A tryptophan in a loop marks one end of this binding site on an acyl-CoA thioesterase from Phycisphaerae. The site also takes in the edge of a β-sheet and the face of a neighbouring helix. The binder is a 78-residue miniprotein. All structures and effects described here come from computation, and none has been measured by experiment.

Target sequence: MMAESSPPIGTPTHTWRTRVAYHECDPMGVVHHAVHVQWLGNARSDWCRSLGLPYTKLEDQGWWLAVRECSVVYEAPAHHDECVDVKLWLTSRTSTRMRHSYVLQVDDRVIARAHTELVCLNRNWRPSPIPPALLELIPECGHTST

Starting binder: GRVFKLNLNGNVYVLELTPIDEDGKYYSSVKISPDLKDFSEPPSAKDITEDLIEYVDDDDSDKEKEVALKFLQAFMLS

Predicted starting complex, target first:
Amino acid sequence: MMAESSPPIGTPTHTWRTRVAYHECDPMGVVHHAVHVQWLGNARSDWCRSLGLPYTKLEDQGWWLAVRECSVVYEAPAHHDECVDVKLWLTSRTSTRMRHSYVLQVDDRVIARAHTELVCLNRNWRPSPIPPALLELIPECGHTST
Amino acid sequence: GRVFKLNLNGNVYVLELTPIDEDGKYYSSVKISPDLKDFSEPPSAKDITEDLIEYVDDDDSDKEKEVALKFLQAFMLS
């Protein structure tokens, strides 16, 4: 099992900010650890929206970006009413897959680090090349063949 | 660590939780990945229930399945 990886270097590909709501917390006011997983998806969705290709538009056109793998390492608690920055980096891309790294933090306090791998699926739920319309909008990264 | 499986619509997902302490309320890490050879339609979060979640390698606990459910639902919504 990987314990952890080095943090990403440089400016994040995208940052999504959320203010912790009561319903995201246990009775002690600490964010439930499952919530961070959902925040990763929110950051990715917001990233695609910022590019002009929200997930709903991609899905209407017949493409789904499905999560294949997600991992989170928790480093510190977050609490009700704190503002969490969810920073993401596109770290690699193949013809059908994307990988992201994340750092979640409140101000300078890192609360979690995470990784996801996504696959692009077509209407038949089979791997499909990432649409050219999306490829044109995302940065070039450490591209690897699959 | 605690390992759970979800089998729904021909999809098998493995959830691995690494608890910080014996209470199992807080975790040092989580990993969710498919245990599949082929792709199929991803399950909807609304279709996942505790009775579909199997505890694989550790003590059985209804509390732990409630937590596992939350992680798997968050994963499907992410």

In the starting model, the binder's third strand extends the target's sheet, with S28, V30 and I32 pairing backbone to backbone with target Y74, V72 and C70. F71, A74 and F75 of the binder helix cover target H33, A34, V37 and the adjoining strand. A binder loop carrying F39, E41 and P42 reaches the patch around the target's tryptophan, W125. Every mutation is in the binder, and each design is built on and compared with the best design so far.

The first design has F to D at position 39 and E to W at position 41. Predicted binding is reduced. Binder F39 lies against target R68, V119, L121 and P127, whereas D39 finds no lasting partner. Binder W41 reaches target R68 and V119, but neither it nor P42 stays on target W125. A carboxylate probably suits this largely nonpolar patch poorly, though either mutation could be responsible.

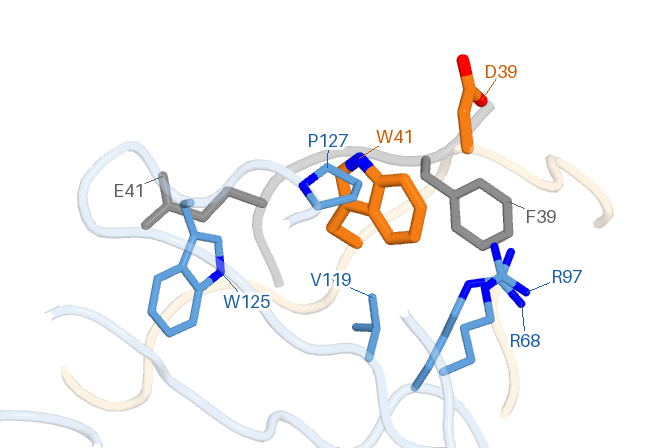
F to D at position 39 and E to W at position 41 near target R68, V119 and W125, with the old binder overlaid on the new pose, old side chains gray, new ones orange and target residues blue. These views use one predicted model apiece and draw its polar contacts as dashes; the text goes by what most predictions agree on, which may be fewer bonds.

Next come P to V at position 42 and S to V at position 78. The predicted effect is strongly negative. Binder P42 rests on target L121 and W125, which valine only grazes. The binder's terminal S78 touches target V37 and hydrogen-bonds through its backbone to target R44; V78 gives up both for target Y55. Proline's rigid ring may help shape the loop, and a branched residue may fit the terminus badly.

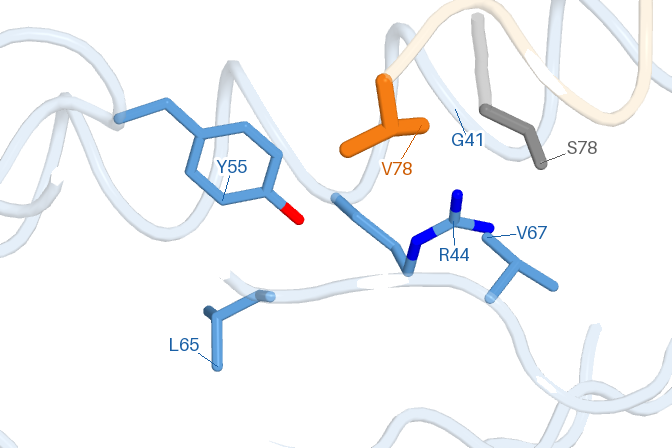
S to V at position 78 near target R44, Y55 and V67, with the old binder overlaid on the new pose.

With I to N at position 32 and F to I at position 39, the design is expected to be a much weaker binder. The model cannot place it reliably, so its contacts are unknown. Binder I32 pairs with target C70, and asparagine's lower preference for strands might unsettle that pairing just as the loop loses its aromatic ring.

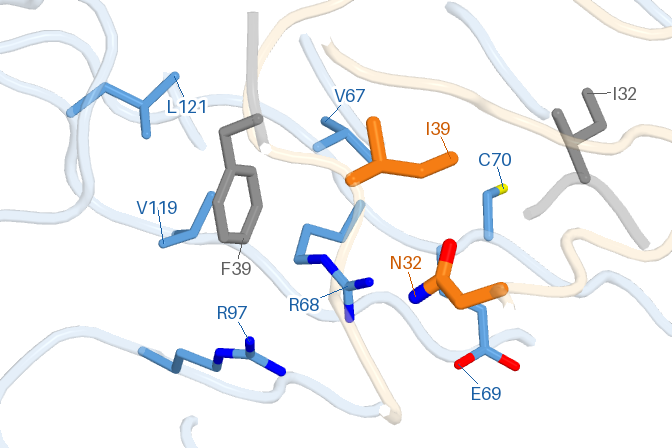
I to N at position 32 and F to I at position 39, overlaid on the earlier pose near target R68, C70 and V119.

Combining F to L at position 39 with S to Q at position 78 leaves predicted binding about the same. Of the phenylalanine's partners, binder L39 keeps only target R68. Binder Q78 retains the backbone bond to target R44, adds a side-chain bond to it, and trades target V37 for V67. Gains at the terminus may offset losses in the loop. The starting design stays in place.

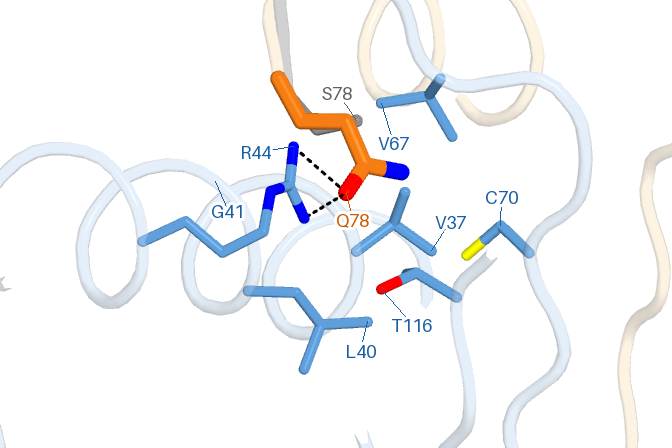
S to Q at position 78 among target V37, R44 and V67.

The next design carries L to F at position 17 and E to K at position 41. Predicted binding is sharply reduced. Binder position 17, in the second strand, has no persistent target contact in either form, and K41 lies on target W125 as the glutamate does. However, binder F39 comes away from target R68 and V119. An indirect shift of the loop is possible, but the mutated residues' own contacts do not explain the result.

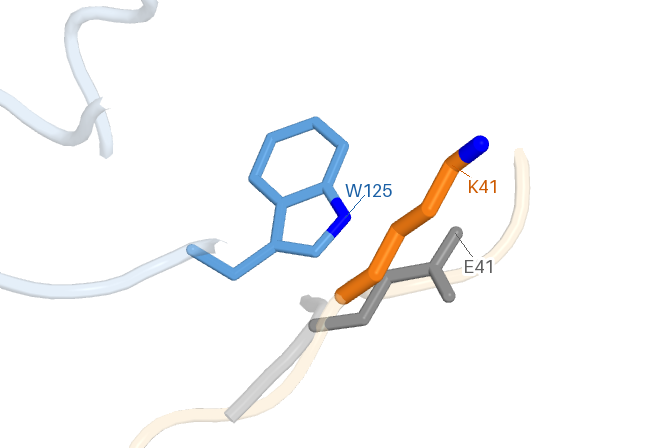
E to K at position 41 beside target W125.

For F to I at position 39 with E to Y at position 41, the predicted effect is negative. Binder I39 does not settle on the target, and Y41 only brushes target L121 and W125. The salt bridge from binder K31 to target E69 also goes. Hydrophobicity alone seems insufficient in this loop, where side-chain shape probably matters too.

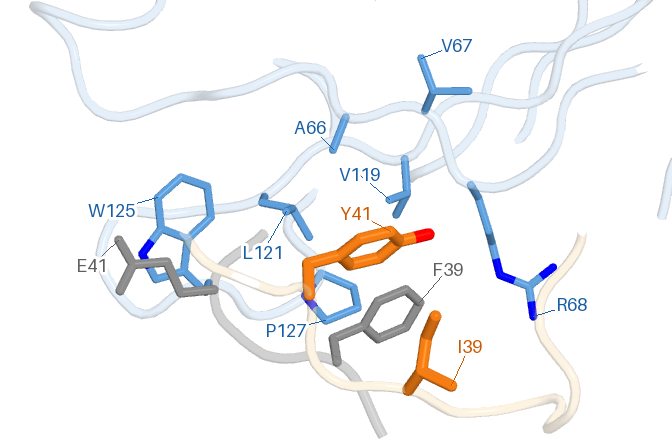
F to I at position 39 and E to Y at position 41 near target R68, L121 and W125.

Another design pairs P to I at position 34 with F to L at position 39. Predicted binding is improved. Binder P34 touches target R68, but proline has no amide hydrogen to donate. I34 keeps the contact and pairs with that arginine's backbone, lengthening the shared sheet. Nearby, binder S33 meets target E69 and binder L36 meets target R68. Binder L39 sits on target L121, with a backbone hydrogen bond to target R126. The longer pairing is a plausible cause, although neither mutation is tested alone. Both are carried forward in the new best design so far.

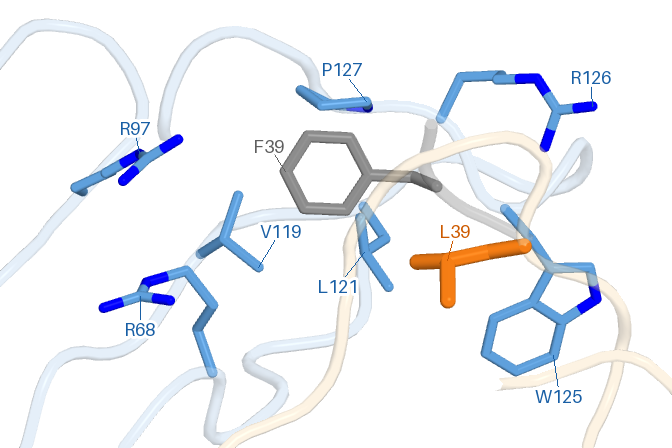
F to L at position 39 near target L121, W125 and R126.

On this base, S to T at position 44 and K to R at position 70 have a strongly negative predicted effect. Beforehand, binder S44 sits in a loop without a regular target partner, and binder K70, in the helix, only skims target A34. The variant has no dependable placement on the target, and those sparse contacts do not explain why.

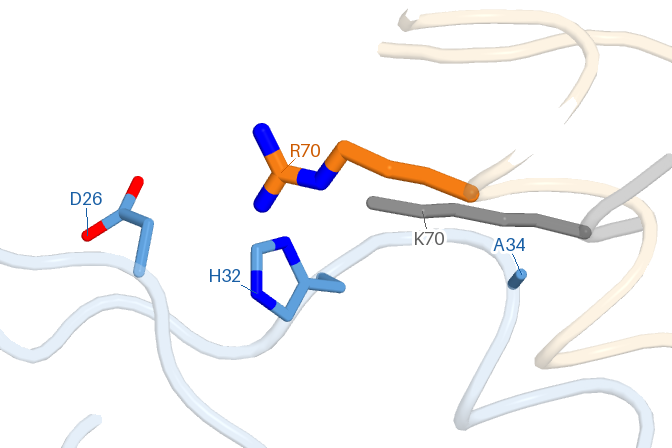
K to R at position 70, overlaid on the earlier pose near target D26, H32 and A34.

The design with E to R at position 41 and I to V at position 48 is expected to be a stronger binder. Binder R41 stays on target W125, and binder P42 regains its starting contact with target L121, while binder F75 leaves target E69. Position 48 has no sustained target contact before or after. Arginine's flat, positive group may suit the tryptophan ring, though charge alone is a doubtful explanation given the earlier lysine design, and V48 could act indirectly. This becomes the best design so far, with both mutations kept.

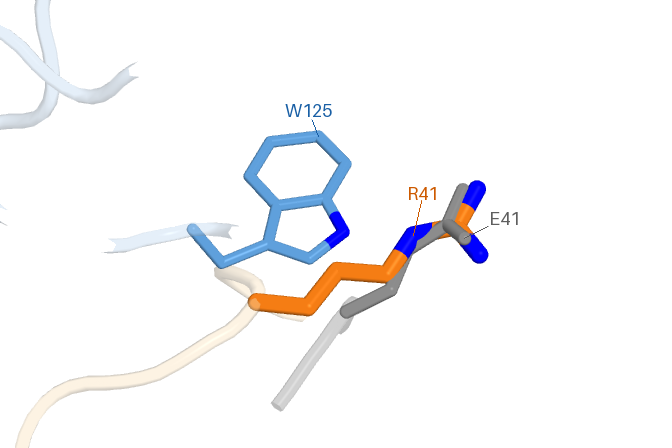
E to R at position 41 beside target W125.

After K to R at position 31 and S to A at position 78, predicted binding is essentially unchanged. Binder R31 reproduces the lysine's contacts with target E69 and S71, including the salt bridge. Binder A78 still touches target V37 and bonds through its backbone to target R44, suggesting that the serine hydroxyl is dispensable. Neither mutation is kept.

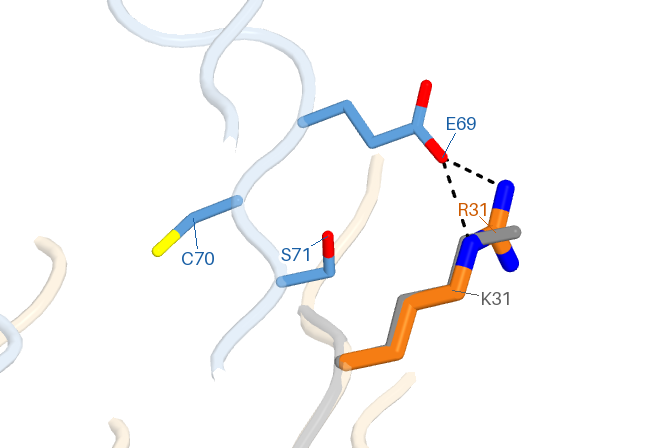
K to R at position 31 beside target E69 and S71.

P to I at position 42 comes next, together with S to Q at position 78. The predicted effect is negative. Binder I42 loses the proline's hold on target L121 and W125 and scarcely reaches target A66, while binder L39 slides from target L121 to P127. Binder Q78 touches target V67 and bonds to target R44 by side chain instead of backbone. Again, replacing the proline appears to loosen the loop.

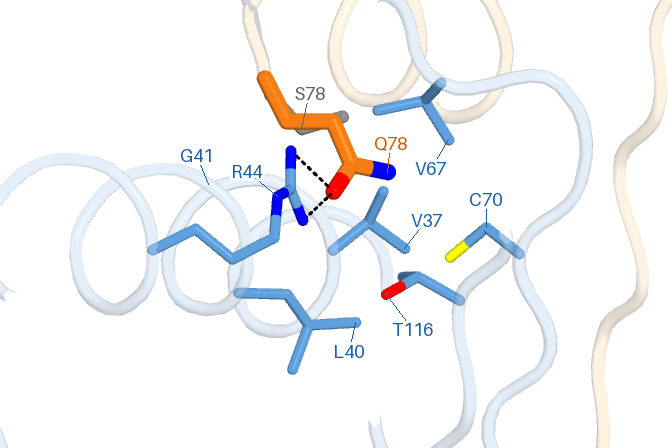
S to Q at position 78 near target G41, R44 and V67.

With S to K at position 40 and S to Q at position 78, the predicted effect is roughly neutral. Binder S40 lies at the fringe of target L121 and W125, whereas K40 makes a backbone hydrogen bond to the tryptophan. Binder Q78 contacts target V37, G41 and V67 and holds target R44 by both backbone and side chain. Against that, binder I34 loses a hydrogen bond to target R68, and binder L36 and P42 leave target V119 and L121, respectively. The changes may cancel, and neither mutation is retained.

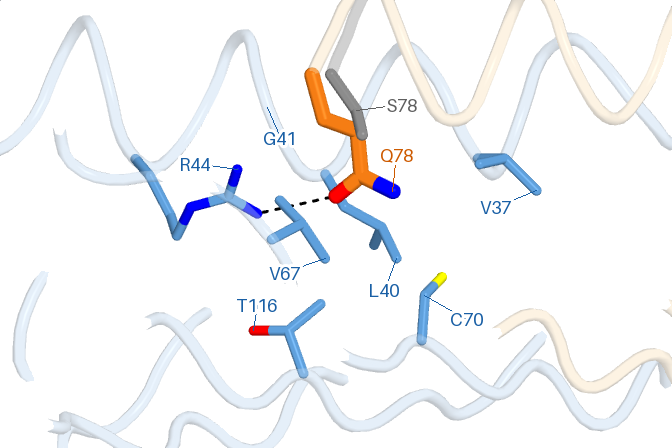
S to Q at position 78 with target V37, G41 and R44.

The following design has S to V at position 33 and S to Q at position 78. It is expected to be a weaker binder. Binder V33 touches target E69 just as serine does, and Q78 again adds target G41, V67 and a side-chain bond to R44. However, a hydrogen bond from binder I34 to target R68 disappears, as does the contact of binder P42 with target L121. These losses may outweigh the fuller packing at the terminus.

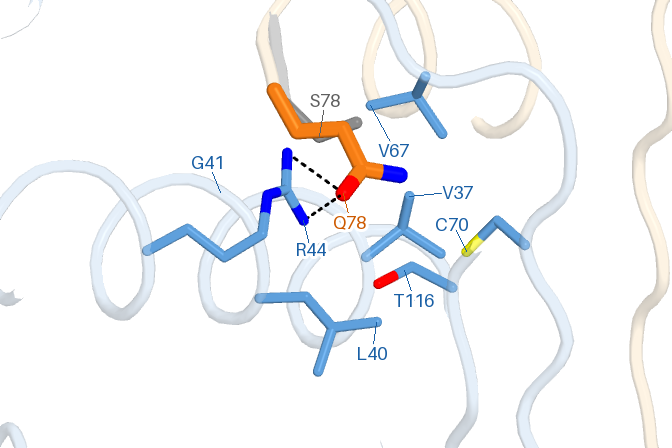
S to Q at position 78 beside target V37, R44 and C70.

Pairing S to K at position 28 with S to Q at position 78 reduces predicted binding. Binder K28 preserves the backbone pairing with target Y74, and Q78 makes the same expanded set of contacts around target R44. Nothing in these contacts accounts for the decline. Across its different pairings, the terminal glutamine shows that an added hydrogen bond need not bring a better prediction.

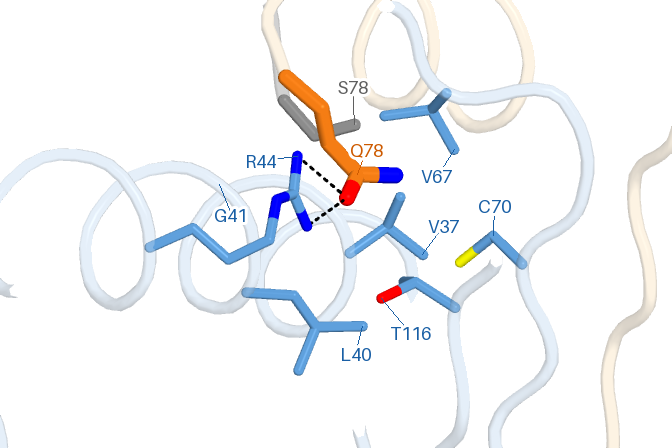
S to Q at position 78 amid target L40, R44 and V67.

S to L at position 29 and S to Y at position 78 give a design expected to bind far more weakly. Binder S29 lies against target V73, but L29 moves to target C70, S71 and V72, taking over the backbone pairing with V72 from binder V30. Binder S28 loses its backbone pairing with target Y74, so the strand appears to slip out of register. Binder Y78 abandons target V37 and R44 for a glancing contact with Y55, perhaps because its ring is too large.

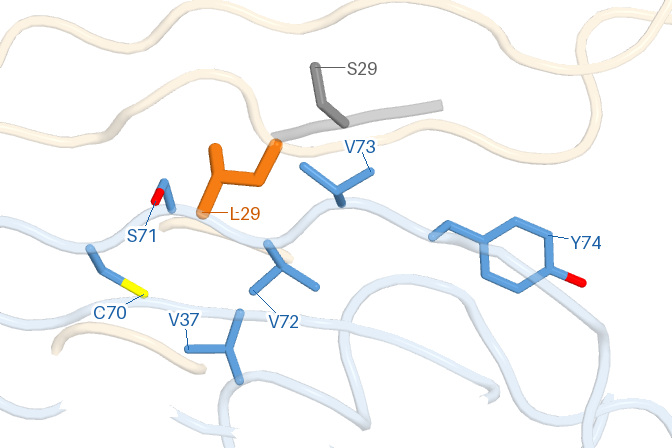
S to L at position 29 along target S71, V72 and V73.

For K to V at position 31 and F to L at position 75, predicted binding is reduced. Short, uncharged V31 cannot keep the binder's salt bridge to target E69 and hardly reaches the target strand. Binder L75 retains target V67 and C70 and adds V37, but binder S78 loses target V37 and R44, and binder I34 loses a hydrogen bond to target R68. Both the missing charge and a shifted helix end could contribute.

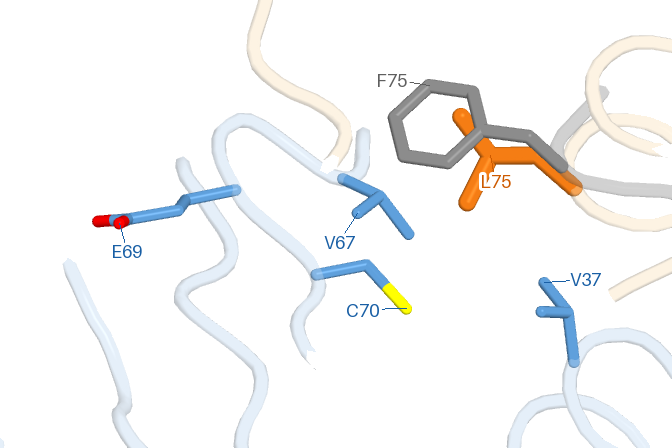
F to L at position 75 among target V37, V67 and C70.

A design with R to Q at position 41 and F to Y at position 75 has a negative predicted effect. Binder Q41 remains on target W125. Binder Y75 keeps the ring's contacts with target V67 and C70 and hydrogen-bonds to the target backbone at V67 and R68. Meanwhile, binder L36 leaves target V119, and binder L39 and P42 leave target L121. The new bonds may not repay the lost loop packing and the cost of removing water from a hydroxyl.

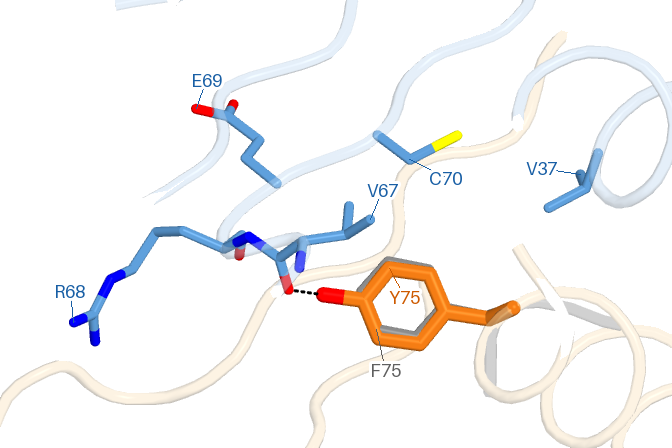
F to Y at position 75 near target V67, R68 and C70.

With Y to Q at position 27 and L to H at position 77, the design is expected to be a weaker binder. Binder Q27 keeps the backbone bond to target H33 and the contact with target Y74, and binder H77 touches target Q38 as leucine does. The partners are unchanged and so offer no clear explanation, though the more polar side chains may pack less favorably.

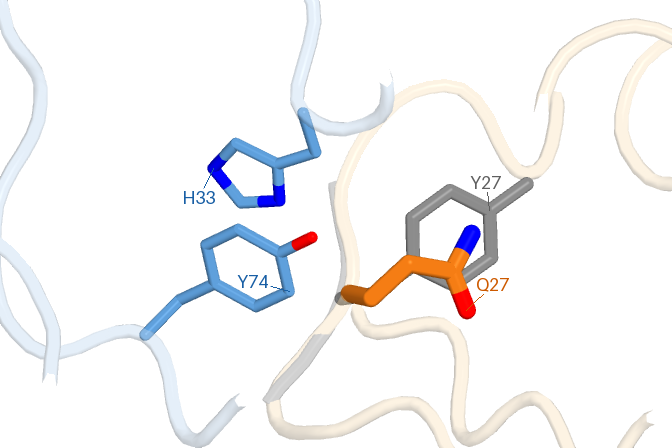
Y to Q at position 27 beside target H33 and Y74.

The best design overall carries P to I at position 34, F to L at position 39, E to R at position 41 and I to V at position 48. Its interface is modelled with confidence, and it is expected to be a stronger binder than the start.

Final binder: GRVFKLNLNGNVYVLELTPIDEDGKYYSSVKISIDLKDLSRPPSAKDVTEDLIEYVDDDDSDKEKEVALKFLQAFMLS

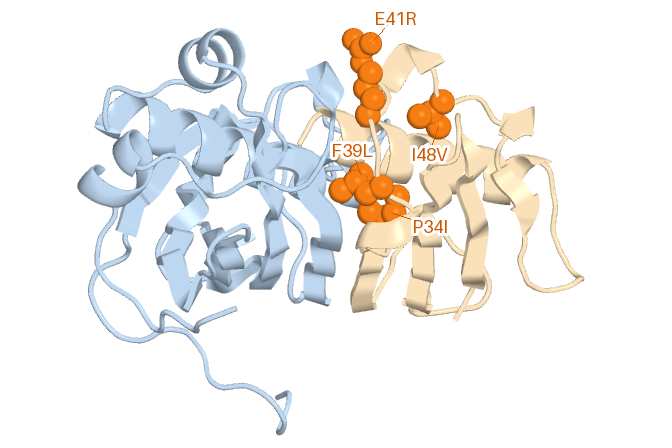
The whole final complex, with the target pale blue, the binder pale orange and side chains that differ from the start as orange spheres.

The predictions favor a binder strand paired in register with the target's sheet edge, through binder positions 28, 30, 32 and 34. Position 34 appears to benefit from a strand-forming residue with a free backbone NH, such as isoleucine, and position 31 from lysine or arginine facing target E69. In the binder loop, they favor L36, L39 and P42 over the nonpolar patch at target V119 and L121, with R41 against target W125. Elsewhere the binder keeps Y26 by target D26, V30 and H33, nonpolar F71, A74 and F75 over target A34, V37 and V67, and a small residue at position 78 whose backbone can reach target R44.

Because the mutations come in pairs, the cautions about single binder positions are inferences. The predictions disfavor designs that replace P42 or F75, remove the positive charge at position 31, put asparagine at 32 or leucine at 29, use aspartate or isoleucine at 39, or end in valine or tyrosine. Overall, they favor preserving the strand pairing and loop packing over adding polar contacts at the end of the helix.